The target is a bacterial methionine aminopeptidase.

Target sequence: MVTIKSKREIELMKKAGRIVALAHQEVSKYVKPGVSTLELDTIVEKVIRQNNAIPSFLGYGGFPGSACTSVNEQVVHGIPSKKVILKEGDIIGIDIGAIYKGYHGDSAWSYPVGTISKEAQDLLDVTKQSLFEGLKQAKAGNRLSDISHAIQVYAEAHGYSIVREFVGHGLGKNLHEDPQIPNYGLPHKGILLKAGMTVAIEPMVNIGRKEVKVLSDNWTAVTVDKSLSAHFEHSILITEDDCVIFTTLKEES

Starting minibinder sequence: MTREELAERLRLFSMNFVFDAREILRKGKGREELRELLDRFYPEGSPAEKEEMIEASREIFRR

A model of the two together, with the target as the first chain:
């Protein structure tokens, strides 16, 4: 059953989202050649805790980091490690979750490491825009799959593929709540979107084929063909008009 | 059900189910919580099928 958040719950989720955005702002300053993914994870945890929040991912299902740090062909859930050193030309998806007074915020962003190829930059730009194409559909009165379809059409029109196994979701007191929100599908299907719903929309887009596999660490998802993958995500509030993004530092957020 | 059959059924769910099931088990929670999770992800499943999936999930996600 999909929940409708009260005004009080929405205010807490705005604060949780802002904390995630602050963590992204800070960590982005350190995404450069020579930095380990563990160093990035440490920065994320520090920002979250300094803002009176708890990392959503740390210990969740046994996950060992506060951030997921997914480099190049790693789609999602990359494990922060002192042995994984960023190098010029890499891309890295950083996924951050924070719990503020019992409510989750969740956002991912893929960053260039130094100067990256045009091919890699185009993937980042298209994946990011596919998220916002989905958000344009995120309003009361639309169907859930209107979001999913908009993401898919945009990414595939640029020759990329959509990951099937990992999807967007509701969130609130729980990290994952109803509904499940695939990044693909036919339009005009699924539940009716209603004002007060809170969801994470998170395209994961591969430059090559859509197939992914989970590594023996039981967390890290990689593209089967080892091609680059990018991940962008916002947590949002559904309204009668345009959605409100929680995971932002912009005013009215 | 076999591991292969469970894996096929899990392909019908997102990995969100897998991670939520892991968290439930990590907290030492039991069958009721896993049943509630399956009711969200697989509402059309029979009670007997869901109980079988709960048993398989507990074994597979234990470590």
């Amino acid at each position: 059953m999909v929940t409708i958040k009260s005004k009080r719950e929405i205010e807490l989720m705005k604060k949780a989202g802002r904390i995630v955005a602050l963590a992204h702002q800070e960590v982005s300053k350190y995404v450069k050649p020579g930095v380990s993914t563990l160093e990035l994870d440490t920065i994320v945890e520090k920002v979250i805790r300094q803002n009176n929040a708890i990392p959503s991912f740390l210990g969740y299902g046994g996950f060992p980091g506060s951030a997921c740090t997914s480099v190049n062909e790693q789609v999602v859930h990359g494990i922060p490690s002192k042995k994984v050193i960023l190098k010029e030309g890499d891309i890295i998806g950083i996924d951050i979750g924070a719990i503020y007074k019992g409510y989750h915020g969740d956002s991912a962003w893929s960053y260039p490491v130094g100067t990256i190829s045009k091919e890699a930059q185009d993937l980042l730009d298209v994946t990011k825009q596919s998220l916002f194409e989905g958000l344009k559909q995120a309003k009361a009165g639309n169907r859930l799959s209107d979001i999913s379809h908009a993401i898919q059409v945009y990414a595939e029109a640029h020759g990329y593929s959509i990951v099937r196994e990992f999807v967007g979701h509701g969130l609130g007191k729980n990290l994952h709540e109803d509904p499940q929100i695939p990044n693909y599908g036919l339009p005009h299907k699924g539940i009716l979107l209603k004002a007060g719903m809170t969801v994470a929309i998170e395209p994961m887009v591969n430059i090559g084929r859509k197939e992914v596999k989970v590594l023996s660490d039981n967390w890290t998802a990689v593209t089967v063909d080892k091609s680059l993958s990018a991940h962008f995500e916002h947590s949002i509030l559904i309204t009668e008009d345009d959605c409100v993004i929680f995971t932002t530092l912009k005013e009215e957020s | 059900m076999t591991r292969e059959e469970l894996a096929e059924r899990l392909r019908l769910f997102s990995m969100n189910f897998v991670f939520d099931a892991r968290e439930i088990l990590r907290k030492g929670k039991g069958r009721e919580e896993l049943r509630e999770l399956l009711d969200r992800f697989y509402p059309e499943g029979s009670p007997a099928e869901k109980e079988e999936m709960i048993e398989a999930s507990r074994e597979i996600f234990r470590r």

All structures here are computer models, and the effects on binding are predicted from them rather than measured.

The first candidate combines Met15Phe and Asp20Val in the binder's first helix. In the parent, the best design so far, Met15 lies against target Glu165 and Phe166 and shares a backbone hydrogen bond with Glu165, while Asp20 hydrogen-bonds to target Tyr60 and His176. The pair is predicted to destabilize the complex greatly. The mutant cannot be placed reliably on the target. Valine cannot make aspartate's side-chain hydrogen bonds, and phenylalanine may be too bulky, but the two effects cannot be separated.

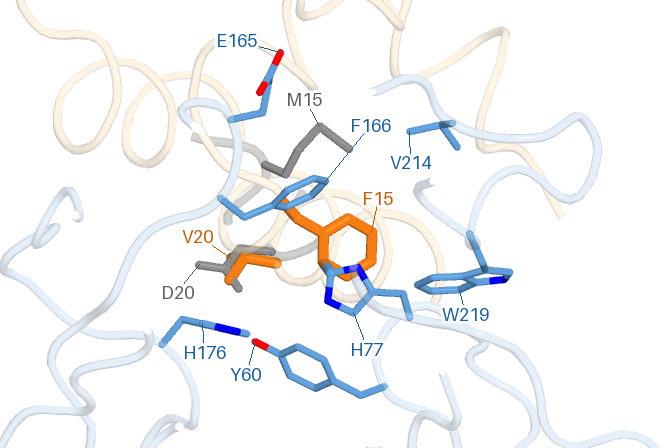
Met15Phe and Asp20Val near target Tyr60, Glu165, Phe166 and His176, with old side chains gray, new ones orange and target residues blue. In every panel, a dashed line is a polar contact in that particular model; the description keeps to bonds found in a majority of the models.

Phe19His changes a first-helix residue that nestles among the rings of target Tyr60, His77 and Trp219. This candidate underperforms the parent in silico by a wide margin. Its binding geometry is uncertain, but histidine is smaller and more polar than phenylalanine and probably fills this aromatic pocket poorly.

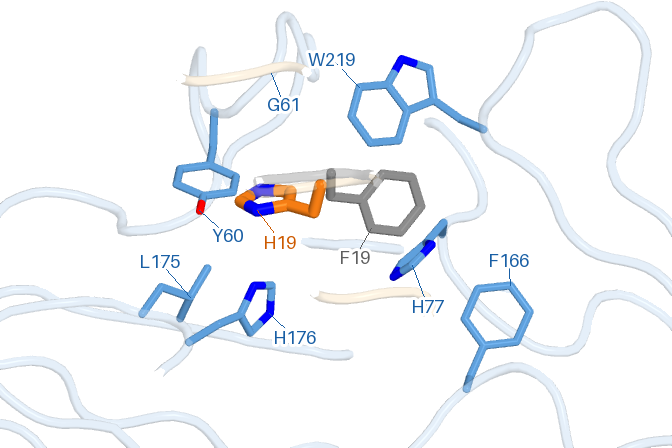
Phe19His, laid onto the parent's pose, among target Tyr60, His77, His176 and Trp219.

Met15Leu alters only the binder residue resting against target Glu165 and Phe166. The mutant is predicted to bind more weakly. No dependable model of its contacts emerges; branched leucine may fit less readily than flexible methionine, at least in this parent.

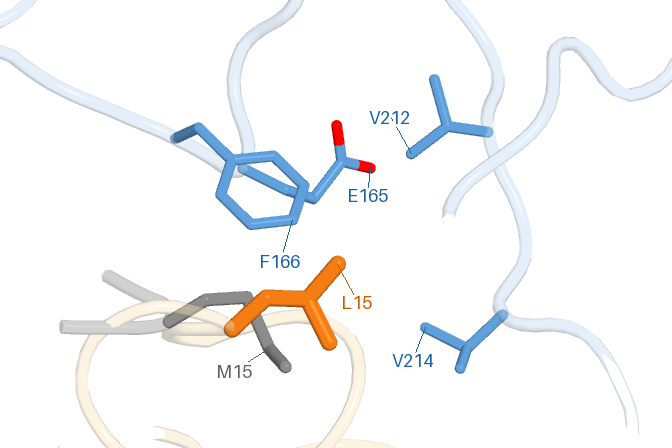
Met15Leu beside target Glu165, Phe166, Val212 and Val214.

Farther along the first helix, Glu23Leu replaces a residue that contacts target Tyr60 and hydrogen-bonds to the backbone of target Gly61. The mutation is predicted to be very harmful. The binder's position becomes uncertain, plausibly because a hydrocarbon side chain offers no hydrogen-bonding partner to this glycine-rich target loop.

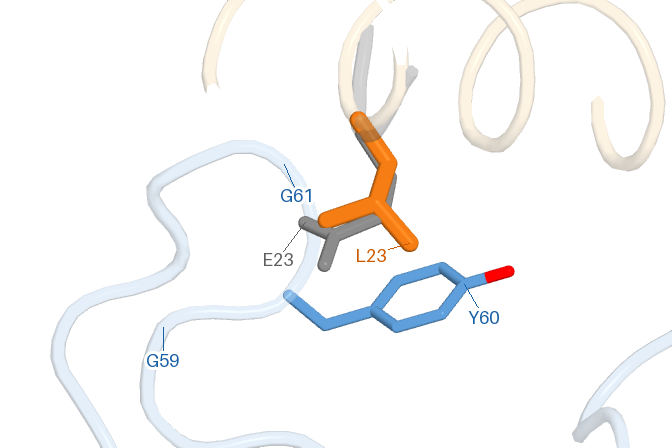
Glu23Leu next to target Gly59, Tyr60 and Gly61.

The neighboring binder residue, Arg22, leans on target Gly61 and hydrogen-bonds to the backbone of target Asn218. Arg22Ala is predicted to diminish binding. The modelled complex is too uncertain to interpret, although a methyl group presumably cannot span two target loops as arginine does.

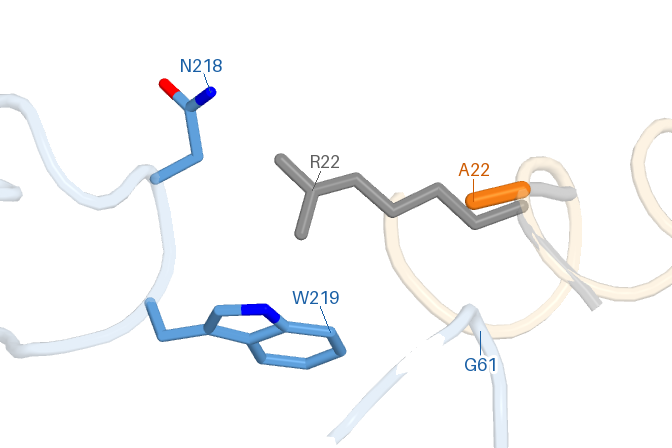
Arg22Ala with target Gly61, Asn218 and Trp219.

Phe19Arg exchanges the binder ring lying against target Tyr60, His77 and Trp219 for a long, charged side chain. Much weaker binding is predicted. The candidate finds no well-defined placement. Arginine can stack on aromatic rings, but here the cost of burying its charge probably outweighs any such gain.

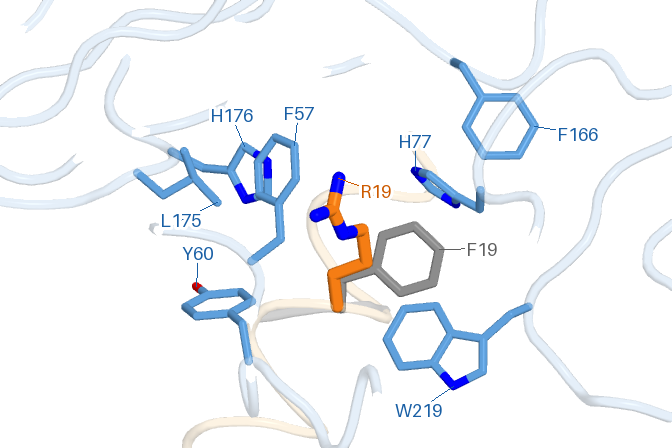
Phe19Arg among target Phe57, Tyr60, His77, His176 and Trp219.

In the binder's second helix, Phe41Asn removes a ring that rests on target Gln180. The change is predicted to destabilize the complex, and the starting design remains the parent. The new contacts cannot be assigned with confidence. A small polar residue may cover Gln180 less well or give less support to the binder's own fold.

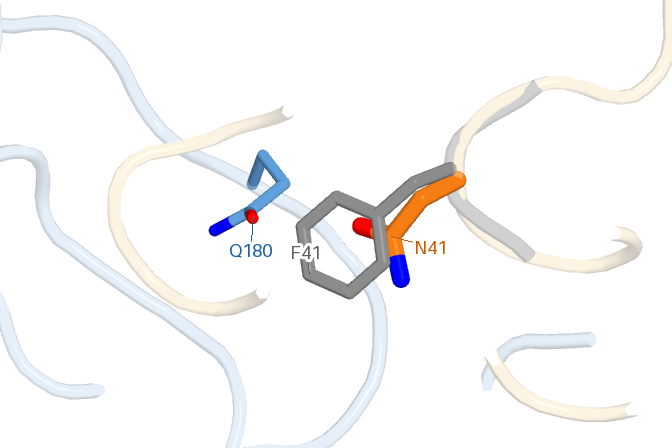
Phe41Asn, superimposed on the parent's pose, near target Gln180.

Phe19Trp enlarges the binder ring that meets target Tyr60, His77 and Trp219. This candidate outperforms the parent in silico and takes its place. Trp19 keeps those partners, also reaches target Phe57, Phe63 and His176, and hydrogen-bonds to the Tyr60 backbone. Together with the histidine and arginine results, this suggests a pocket that favors a large, mostly nonpolar ring and that phenylalanine only partly fills.

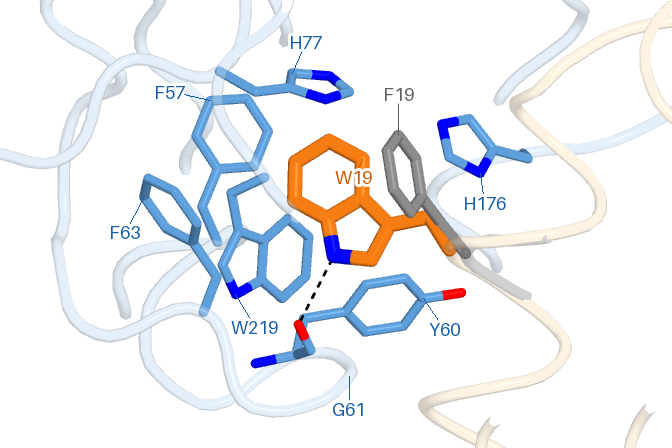
Phe19Trp surrounded by target Phe57, Tyr60, Phe63, His77, His176 and Trp219.

With Trp19 in place, Arg40Lys changes a second-helix residue that forms a salt bridge with target Asp178. The mutation is predicted to be harmful. Lys40 only grazes target His176, Glu177 and Asp178, and the salt bridge is gone. Positive charge alone seems insufficient; arginine's longer reach and broad guanidinium group probably suit this carboxylate better.

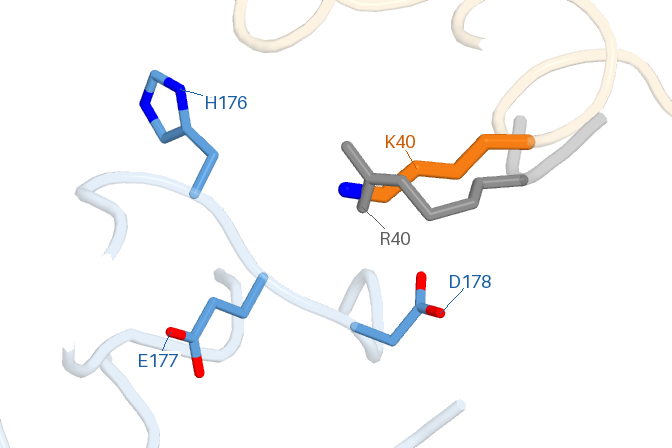
Arg40Lys opposite target His176, Glu177 and Asp178.

The next candidate pairs Ser14Asn with Met15Leu. In the parent, Ser14 hydrogen-bonds to target Gln180, and Met15 lies against target Glu165 and Phe166. Together the mutations are predicted to boost binding, and both are carried forward. Asn14 retains the Gln180 bond, while Leu15 keeps the Phe166 contact and the backbone bond to Glu165 and now touches target His77. Leucine was unfavorable alone in the Phe19 design, so the gain may come from Asn14, from a better fit of leucine beside Trp19, or from both.

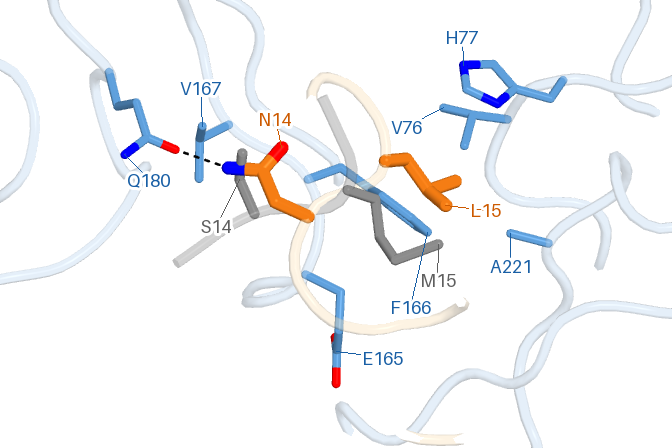
Ser14Asn and Met15Leu with target His77, Glu165, Phe166 and Gln180.

Leu15Phe and Glu23Pro together replace the binder leucine touching target His77 and Phe166 and the glutamate bonded to the backbone of target Gly61. The combination is predicted to diminish binding sharply. No trustworthy arrangement of the complex results. Proline tends to disrupt helices and lacks a polar side chain, and phenylalanine may crowd position 15, so either could be responsible.

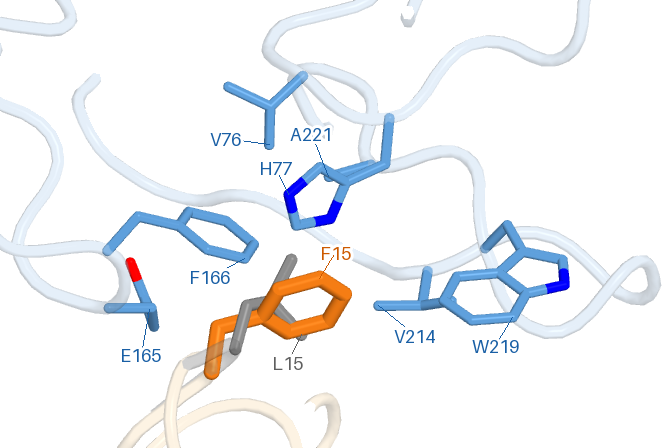
Leu15Phe near target His77, Glu165, Phe166 and Trp219.

Another first-helix pair is Arg11Gln and Glu23Asn. The parent's Arg11 only brushes target Val214 and Asn218, whereas its Glu23 engages target Tyr60 and Gly61. In silico, this candidate underperforms. Gln11 nevertheless contacts Val214 and hydrogen-bonds to Asn218, and Asn23 preserves the Gly61 backbone bond. Nearby, binder Arg26 gains contact with target Gly62 but loses its hydrogen bond to the backbone of target Gly59. That loss or the removal of charged groups may matter, but the contacts give no clear explanation.

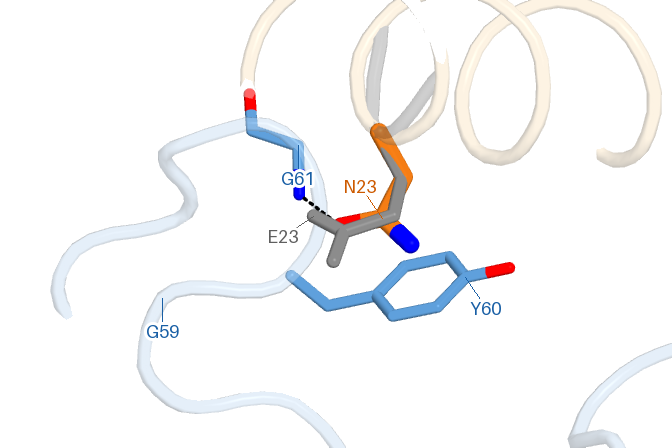
Glu23Asn alongside target Gly59, Tyr60 and Gly61.

Trp19Phe and Asp20Glu shrink the binder ring in the aromatic pocket and lengthen the acid bonded to target Tyr60 and His176. The double mutant is predicted to bind far more weakly. Its docking is unresolved. Reversing the tryptophan gain probably accounts for some of the loss, and glutamate may misplace the carboxylate, though its separate effect is unknown.

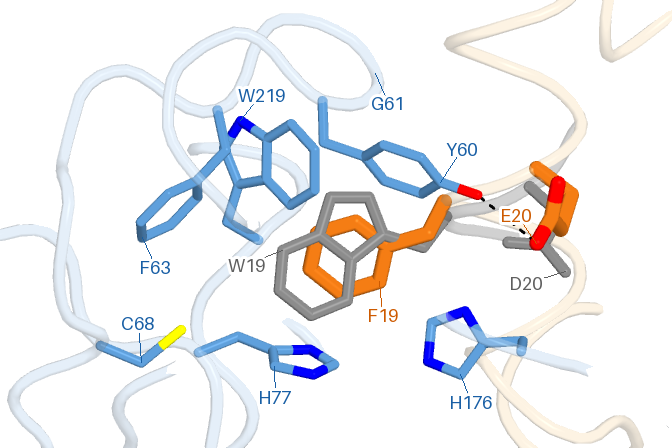
Trp19Phe and Asp20Glu among target Tyr60, Phe63, His77, His176 and Trp219.

Ile60Phe lies in the binder's third helix, where isoleucine has no persistent contact with the target. The mutation is predicted to stabilize the complex and joins the parent. Phe60 also stays off the target, yet the interface shifts. Binder Arg11 gains a salt bridge with target Glu165, and the backbone bond to Glu165 passes from binder Leu15 to Asn16. Asn16 loses its bond to the backbone of target Val167, and binder Leu12 leaves target Lys213. The larger side chain may adjust how the helices pack, indirectly repositioning the first.

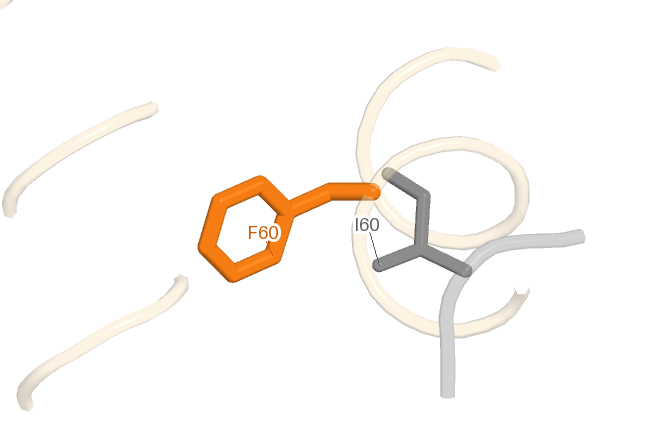
Ile60Phe, with no target residue close enough to be drawn.

Phe41Tyr adds a hydroxyl to a binder ring that, in this parent, only skims target Gln180. It is predicted to be strongly harmful. Tyr41 does lie against Gln180 and forms a backbone hydrogen bond with it, but binder Arg11 loses its salt bridge to target Glu165. The backbone bond to Glu165 also returns from binder Asn16 to Leu15, and Asn16 again bonds to target Val167. The local gain appears to be outweighed by changes elsewhere.

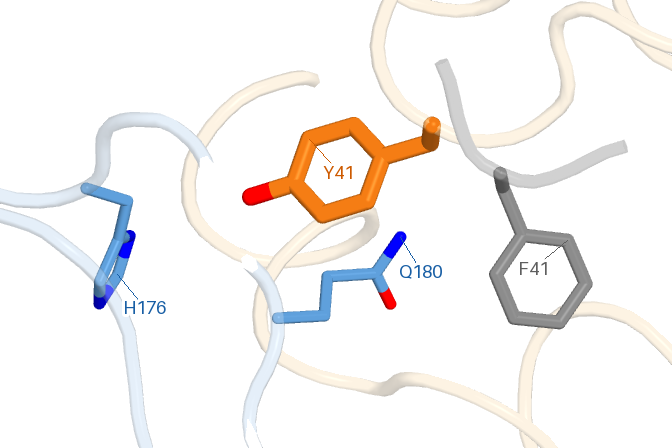
Phe41Tyr beside target His176 and Gln180.

Near the start of the first helix, Arg3His replaces a residue with no lasting target contact. The candidate underperforms the parent severely in silico. His3 does not engage the target either. Binder Asn14 regains a hydrogen bond to target Gln180, while the backbone bond to target Glu165 again moves from binder Asn16 to Leu15. An indirect effect on the helix is possible, but these contacts do not account for so large a loss.

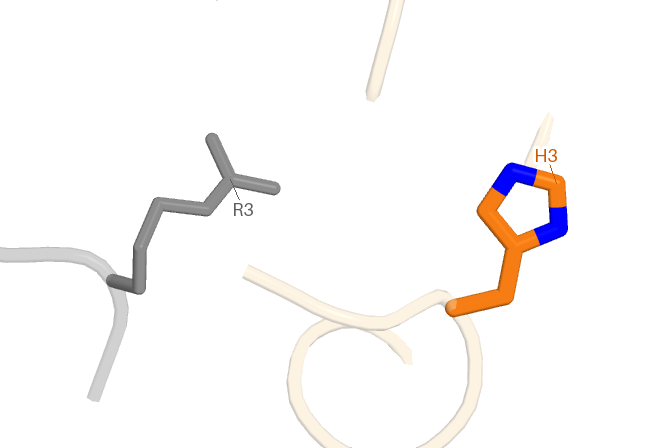
Arg3His, with the old binder laid onto the new pose and no target residue near enough to be drawn.

The best design overall carries Ser14Asn, Met15Leu, Phe19Trp and Ile60Phe. It is predicted to bind much more tightly than the starting design, and its interface is modelled with confidence.

Final sequence: MTREELAERLRLFNLNFVWDAREILRKGKGREELRELLDRFYPEGSPAEKEEMIEASREFFRR

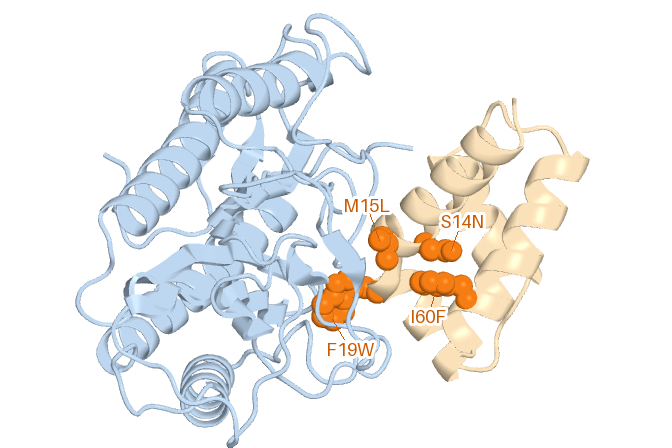
The whole final complex, with the target pale blue, the binder pale orange and the side chains changed by Ser14Asn, Met15Leu, Phe19Trp and Ile60Phe as orange spheres.

Against this target, the predictions favor a helix that delivers a large aromatic side chain from position 19 into the pocket lined by target Phe57, Tyr60, Phe63, Cys68, His77, His176 and Trp219. Tryptophan does best of those tried, followed by phenylalanine, while histidine and arginine do far worse. Beside it, binder position 15 appears to suit a medium-sized hydrophobic residue against target Phe166. Leucine is favored there only in the company of Asn14 and Trp19, and phenylalanine appears only in unfavorable pairs.

Around this center, the predictions favor polar side chains of suitable reach: binder Asp20 for target Tyr60 and His176, Arg22 for the target Asn218 backbone, Glu23 for the target Gly61 backbone, and Arg40 for target Asp178. Alanine at 22, leucine at 23 and even lysine at 40 are best avoided; the case for Asp20 rests on its contacts and on paired mutations. The best model also holds target Glu165 through binder Arg11 and Asn16. Outside the main interface, the predictions prefer phenylalanine at binder positions 41 and 60 and arginine at position 3, so a residue with little or no target contact should not be assumed free to change.